# Mutating a nanobody against an eL8/eL30/eS12/Gadd45 domain protein

A binder at this site has to cover a few hydrophobic side chains while satisfying the polar groups around them: arginines, a lysine, amides and exposed loop backbone. The site belongs to a ribosomal protein eL8/eL30/eS12/Gadd45 domain-containing protein from Lactobacillaceae, and the binder is a nanobody (VHH). All structures and binding outcomes here come from computation, not experiment.

Target sequence: MTPEQQLLNLLGLAQRAGQLVTGEPMVLAAIKAGNIRFLWVANDMGASSKKKLTDKASFYHVPVSTAFNVAELSQATGRQRSALGVSNAGFAKKMQTLLDKMK

Starting nanobody: EVQLVESGGGLVQPGGSLTLSCAASGFTVSSRQMAWYRQAPGKKRELVAGILRNGNTAYADSVKGRFTISRDNAKNSVYLQMNSLRAEDTAVYYCAAEDDYNDDPGDFKYWGQGTLVTVSS

Here is the predicted structure of the unmutated complex.
Amino acid sequence: MTPEQQLLNLLGLAQRAGQLVTGEPMVLAAIKAGNIRFLWVANDMGASSKKKLTDKASFYHVPVSTAFNVAELSQATGRQRSALGVSNAGFAKKMQTLLDKMK
Amino acid sequence: EVQLVESGGGLVQPGGSLTLSCAASGFTVSSRQMAWYRQAPGKKRELVAGILRNGNTAYADSVKGRFTISRDNAKNSVYLQMNSLRAEDTAVYYCAAEDDYNDDPGDFKYWGQGTLVTVSS
């Protein structure tokens, strides 16, 4: 199983475990609150929203990945989403490890 | 069928306090991301506070330190405690719930009808 498929499966697990934060206003607020350990931003997201989320994450030292598009993030979580905040450190650490293997 | 009913709005003086309630039916409040939004006349609906499935909370900068979101799983309800109210807090307040299945790119699919809060002398 590729690191990409393992990441998508892990996103599905994080969703079922209640560890994903969704919706741009809520994700931005959760980043500020220190509740987000890793941020997924779809690579085909509109440029304005993508910049807003990425800049906020950078300011609060939250790692970001754009490895997947809206369709992939949506299929992995069962919900149509363009941005996903990971609120659990364990899931975030695993995601970072798998991303490092893709390099 | 998901239903959200807000209550507790009213007229209050600046510096006063008010507690809003949101009674949910058709789902368990702990199973979804929940939020309070507000809309003042002529303005866009804005996030006030959110509570995540894991219980963590987040707030808009304008209300941080003054408002507290909470939930009571036994009563299947979400609350907004509003303290140190200001004239700019005057708005219709809406309870919102995350959709379990999302065909829509939006944040929240389920909304209550709203409860009016007026902060005035």
């Amino acid at each position: 199983m590729t690191p990409e498929q393992q990441l998508l499966n892990l996103l599905g697990l994080a969703q079922r475990a209640g560890q994903l934060v969704t919706g741009e206003p809520m994700v931005l607020a959760a980043i500020k609150a220190g509740n987000i350990r890793f941020l997924w931003v779809a690579n085909d997201m509109g440029a304005s929203s993508k910049k807003k989320l990425t800049d906020k994450a950078s300011f609060y030292h939250v790692p970001v990945s754009t490895a997947f598009n809206v369709a992939e993030l949506s299929q992995a979580t069962g919900r149509q989403r363009s941005a996903l905040g990971v609120s659990n450190a364990g899931f975030a650490k695993k995601m970072q490890t798998l991303l490092d293997k893709m390099k | 069928e998901v239903q959200l009913v807000e209550s507790g709005g009213g007229l209050v003086q600046p510096g006063g306090s008010l507690t809003l309630s949101c009674a949910a039916s058709g789902f368990t409040v702990s199973s979804r991301q929940m939020a309070w939004y507000r809309q003042a006349p002529g303005k866009k609906r804005e996030l006030v506070a959110g509570i995540l499935r894991n219980g963590n909370t987040a707030y808009a900068d304008s209300v941080k330190g003054r408002f507290t979101i909470s939930r009571d799983n036994a009563k299947n309800s979400v609350y907004l405690q509003m303290n140190s109210l200001r004239a700019e807090d005057t708005a219709v307040y809406y309870c919102a719930a995350e959709d379990d299945y999302n065909d829509d790119p939006g944040d929240f699919k389920y909304w209550g009808q709203g409860t009016l809060v007026t902060v005035s002398s």

Residues are numbered sequentially along each chain, not by an antibody scheme. At the start, the nanobody's CDR2 lies across the target's Val21, Met26 and Ala29, while binder Asp61 and Glu98 form salt bridges with target Lys32 and Arg81. Every mutation is in the binder. Each variant is built on and compared with the reference, the best design so far.

## Gly50Met

Gly50 in CDR2 only grazes the target's Met26. Methionine here is predicted to weaken binding greatly. No reliable bound arrangement emerges, possibly because a long side chain has no room where glycine sat.

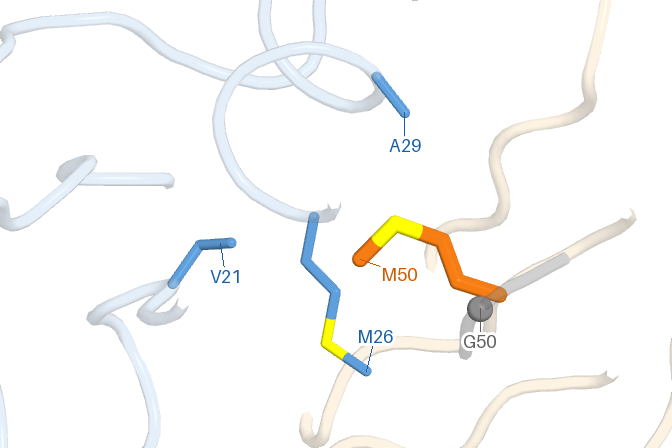
Gly50Met, with the old side chain in gray, the new one in orange and target Val21, Met26 and Ala29 in blue. Only one of the repeated predictions is pictured each time, with dashes for its possible hydrogen bonds; the discussion ignores those that don't recur across predictions.

## Arg53Trp

Arg53 in CDR2 hydrogen-bonds to the backbone of target Gln15 and rests against target Gly18. With tryptophan, the modelled interaction gets much weaker, and the nanobody cannot be placed with confidence. A rigid ring probably cannot reproduce the reach and hydrogen bonding of arginine.

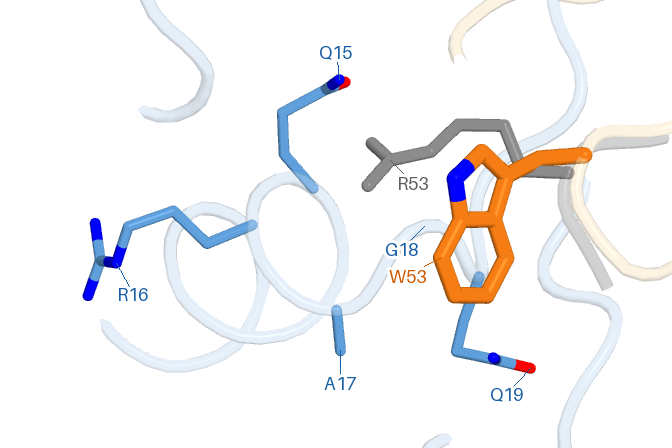
Arg53Trp beside target residues Gln15 through Gln19.

## Asn56Leu

Asn56 in CDR2 lies against the target's Asn35. Leucine is predicted to be beneficial, and this variant becomes the reference. Leu56 keeps the contact, and nearby binder Asn54 gains a hydrogen bond to target Gln19. Leucine may supply the same packing without the cost of stripping water from an amide.

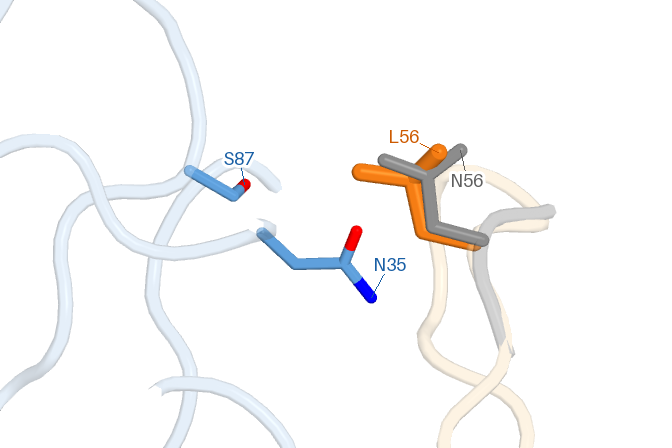
Asn56Leu with target Asn35 and Ser87.

## Gln33Asn + Ile51Leu + Arg53Trp

Gln33 in CDR1 hydrogen-bonds to the backbone of target Thr22 and touches target Met26. In CDR2, Ile51 brushes that methionine and Arg53 bonds to the target's Gln15 backbone. The combination is predicted to be strongly deleterious and yields no dependable complex. Arg53Trp did the same alone, so it may explain the result, leaving the other two mutations unjudged.

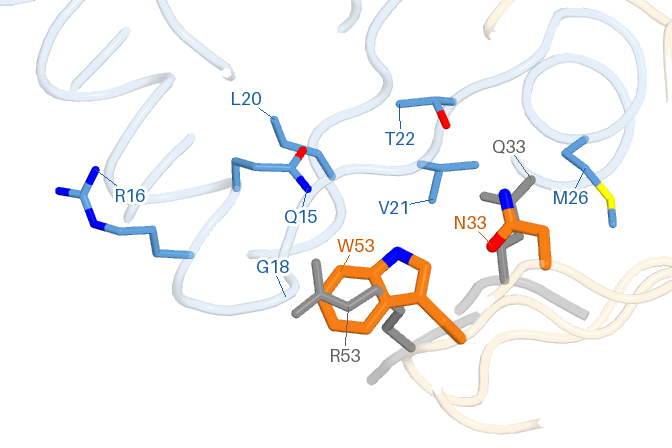
Arg53Trp and Gln33Asn among target residues including Gln15, Gly18, Thr22 and Met26.

## Thr28Pro

Thr28 in CDR1 has no lasting contact with the target. Proline is predicted to be neutral and is not kept. It makes no stable contact either, which suggests that this position lies outside the interface.

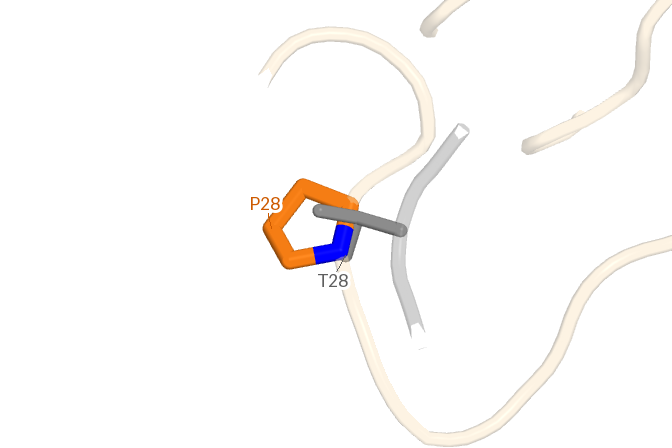
Thr28Pro, with no target residue near enough to draw.

## Arg53Lys

Lysine preserves the charge of Arg53, which meets the target at Gly18 and the Gln15 backbone. The modelled interaction gets weaker. Lys53 still touches Gly18, but loses the hydrogen bond and sits near the like charge of target Arg79. Together with the tryptophan result, this suggests that the guanidinium group matters, beyond charge or bulk alone.

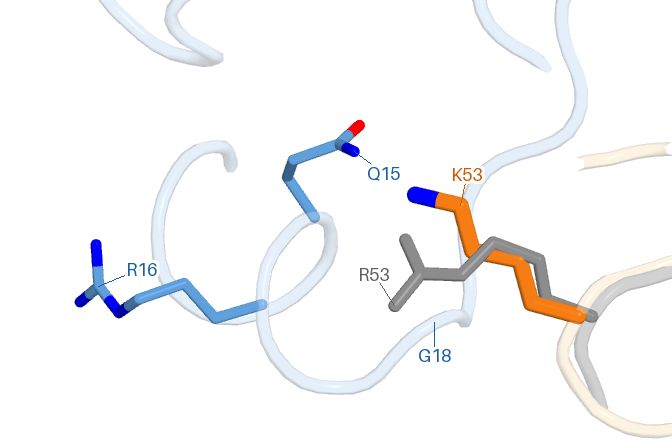
Arg53Lys with target Gln15, Arg16 and Gly18.

## Ile51Asn

Ile51 in CDR2 makes only glancing contact with target Met26. Asparagine is predicted to weaken binding. The marginal contact persists, so the interface offers no explanation. This isoleucine commonly faces a nanobody's own core, and a polar replacement may support CDR2 less well.

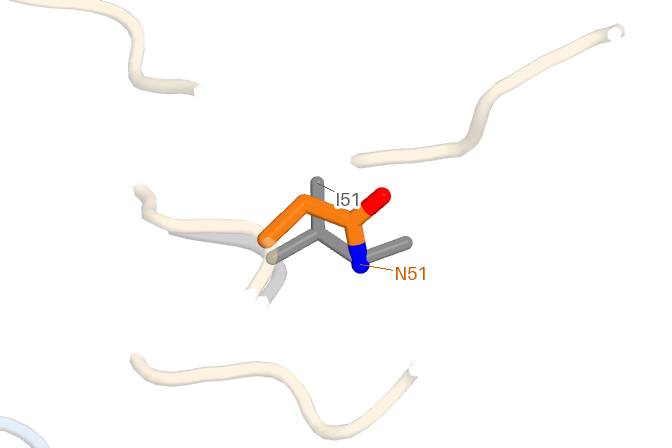
Ile51Asn, with no target residue within drawing range.

## Pro105Ala

Pro105 in CDR3 leans on the target's Gln80 and Arg81. Alanine leaves predicted binding about the same, and the reference stands. Ala105 has no persistent target contact, so the proline's packing seems to contribute little.

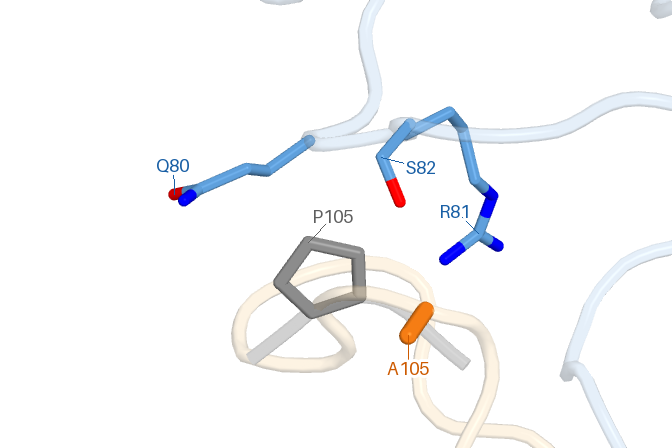
Pro105Ala with target Gln80, Arg81 and Ser82.

## Leu56Phe + Asp103Thr + Gly106Lys

Leu56 sits against target Asn35. In CDR3, Asp103 skims target Gln80, and Gly106 skims target Gly23 and Glu24. Together these mutations are predicted to be deleterious. Phe56 and Thr103 keep their predecessors' contacts, while Lys106 finds no steady partner. These small differences do not reveal which mutation is responsible.

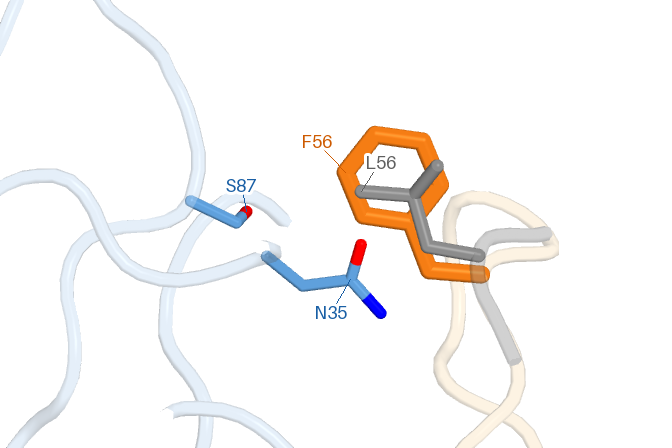
Leu56Phe with target Asn35 and Ser87.

## Gly50Thr + Leu52His + Asp103Lys

Leu52 in CDR2 covers the target's Val21 and Met26, while Gly50 and Asp103 lightly touch target Met26 and Gln80, respectively. Predicted binding weakens sharply, and no trustworthy complex remains to inspect. Crowding at position 50 would fit the Gly50Met result. A polar histidine on a hydrophobic patch, or a lysine near the target's arginines, could also contribute.

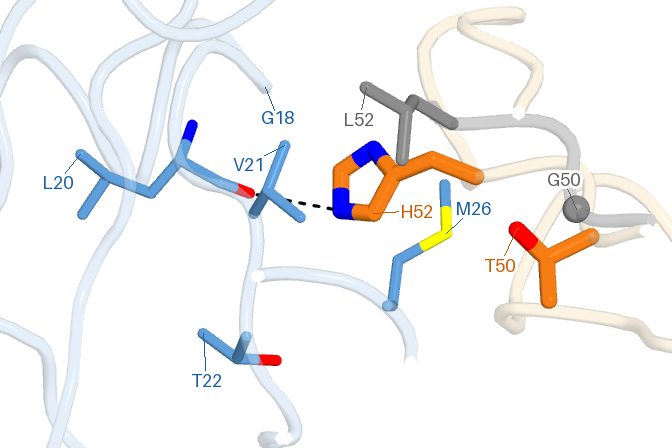
Leu52His and Gly50Thr with target residues including Leu20, Val21 and Met26.

## Tyr101Asp

Tyr101 in CDR3 has no consistent partner on the target. Aspartate makes the modelled interaction weaker. Asp101 just reaches target Arg79 without forming a salt bridge. The contacts do not account for the loss, though the tyrosine may help shape its own loop.

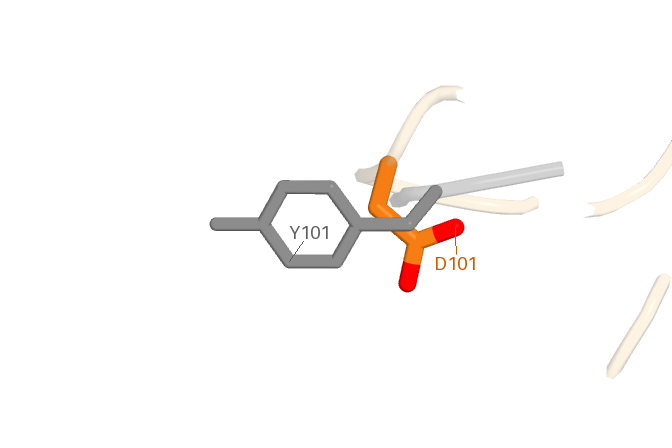
Tyr101Asp, with no target residue close enough to show.

## Leu52Val

Valine shortens Leu52, the side chain lying over target Val21 and Met26, by one carbon. This is predicted to strengthen binding greatly, and the variant becomes the reference, with Leu56 retained. Val52 touches only Val21, but binder Asn54 now packs against target Gln19, and binder Ala58 against target Met26. The smaller hydrophobic group probably lets the rest of CDR2 settle closer.

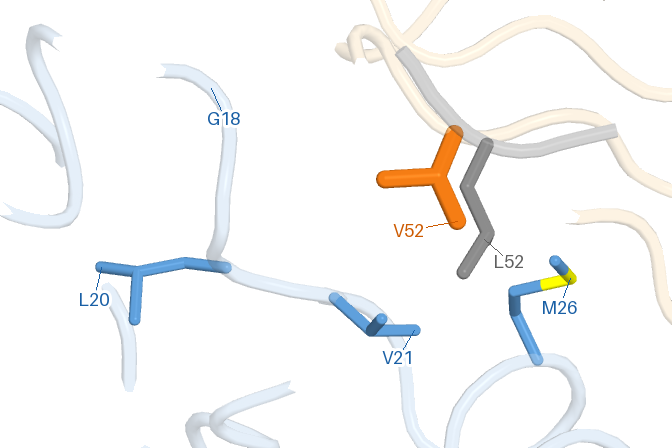
Leu52Val with target Gly18, Leu20, Val21 and Met26.

## Thr28Pro on the Val52 reference

Thr28 still lacks a stable target contact in the new reference. With proline, the modelled interaction is essentially unchanged, so threonine stays. Pro28 again forms no lasting contact, as expected for a peripheral position.

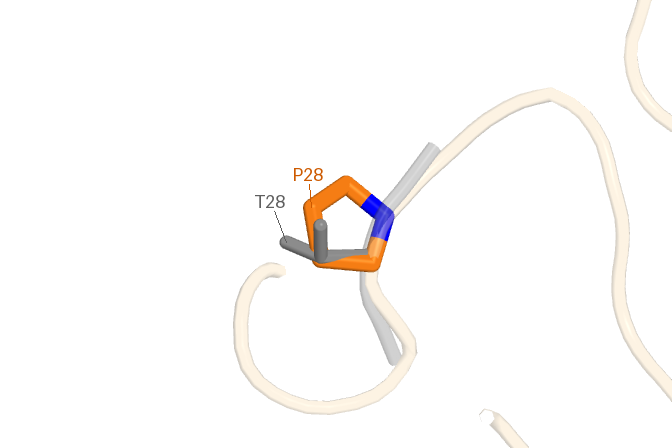
Thr28Pro, with no target residue near enough to appear.

## Glu98Trp

Glu98 in CDR3 forms a salt bridge with target Arg81. Tryptophan is predicted to be highly deleterious. Its ring lies against target Thr22 and Gly23, but this packing apparently cannot repay the loss of a charge pair on an arginine-rich surface.

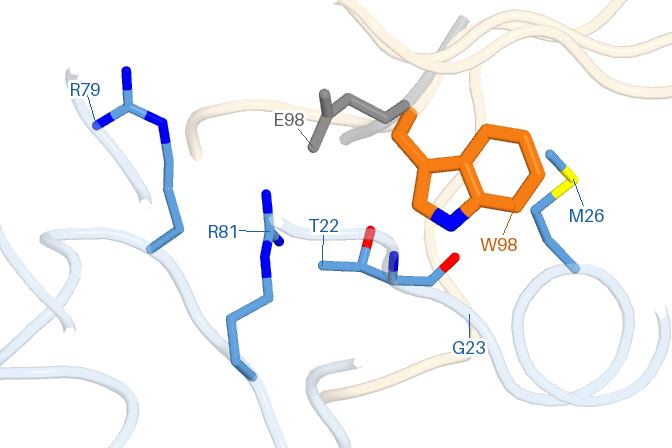
Glu98Trp with target residues including Thr22, Gly23 and Arg81.

## Tyr59Phe + Pro105Ala + Asp107Asn

Tyr59 in CDR2 grazes target Ala29. In CDR3, Pro105 now rests on target Pro25, and Asp107 has no steady contact. The modelled interaction gets stronger, and all three mutations enter the reference. Phe59 still only grazes Ala29, and neither Ala105 nor Asn107 holds a contact, leaving the gain unexplained. Pro105Ala alone was neutral on an earlier reference, and no single mutation can be credited here.

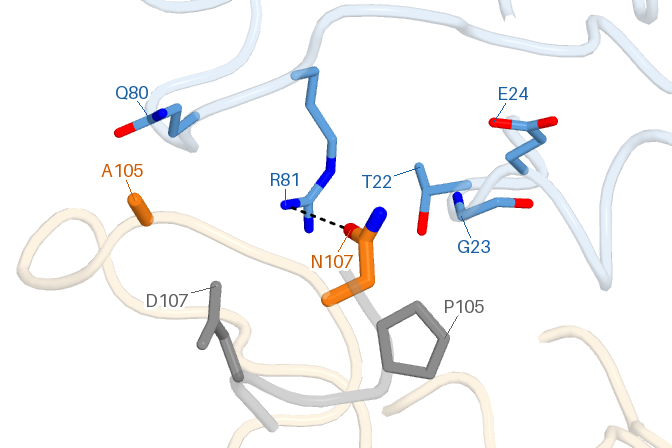
Pro105Ala and Asp107Asn, with the old binder laid onto the new pose, near target Thr22, Gly23, Glu24, Gln80 and Arg81.

## Asn54Leu + Asp99Gln + Asn107Thr

Asn54 in CDR2 hydrogen-bonds to target Gln19 and Ser87. In CDR3, Asp99 makes a backbone hydrogen bond to target Arg81, while Asn107 has no regular partner. This set is predicted to weaken binding severely and is not kept.

The nanobody shifts on the target. Leu54 meets target Gly18, Gln99 scarcely reaches target Arg79, and Thr107 has no stable contact. Binder Gln33 gains packing with target Met26, while binder Arg53 loses its packing with Gly18. The lost hydrogen bonds are a likely cause, although the mutations' effects cannot be separated.

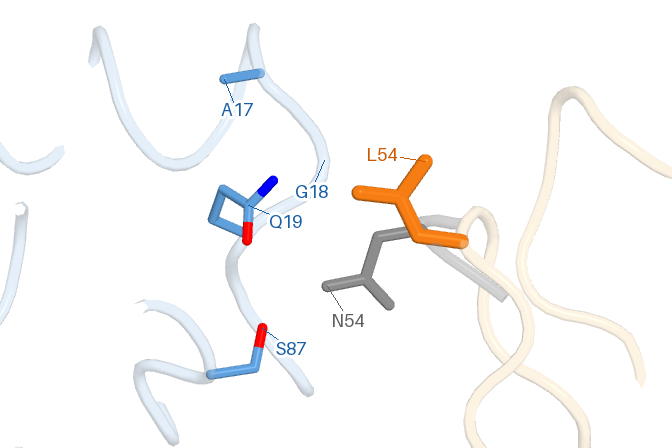
Asn54Leu with target Ala17, Gly18, Gln19 and Ser87.

## The resulting design

The best design carries Leu52Val + Asn56Leu + Tyr59Phe + Pro105Ala + Asp107Asn. It is predicted to bind much more strongly than the starting nanobody, and its interface is modelled with confidence.

Final sequence: EVQLVESGGGLVQPGGSLTLSCAASGFTVSSRQMAWYRQAPGKKRELVAGIVRNGLTAFADSVKGRFTISRDNAKNSVYLQMNSLRAEDTAVYYCAAEDDYNDDAGNFKYWGQGTLVTVSS

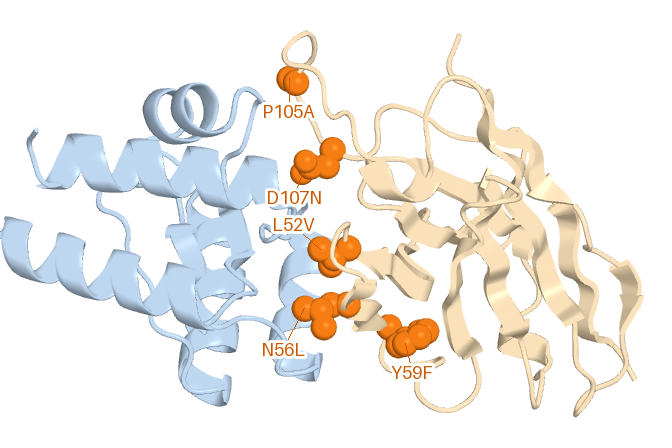
The whole final complex, with the target in pale blue, the binder in pale orange and the side chains that differ from the start as orange spheres.

## What this target wants from a binder

The predictions favor a close-fitting CDR2 with modest hydrophobic side chains: valine at 52 against target Val21 and leucine at 56 against target Asn35. Binder Ala58 fits against target Met26, Ala29 and Ala30, and framework Leu47 covers target Pro25 and Met26.

Around this packing, they favor specific polar partners. Binder Arg53 bonds to the target backbone at Gln15 and Arg16, and binder Asn54 to target Gln19 and Ser87. Binder Gln33 and the Thr57 backbone add bonds to target Thr22 and Asn35. Acidic residues answer the target's positive charges, with binder Asp61, Glu98 and Asp100 pairing with Lys32, Arg81 and Arg79, respectively. Of those three, only Glu98 is tested by mutation.

The predictions argue against bulk at binder position 50, replacing Arg53 or Glu98, and trading Ile51 or Tyr101 for small polar residues, even though those two hardly meet the target. They also counsel caution at Asn54 and Asp99, and they support Phe59, Ala105 and Asn107 only as a set.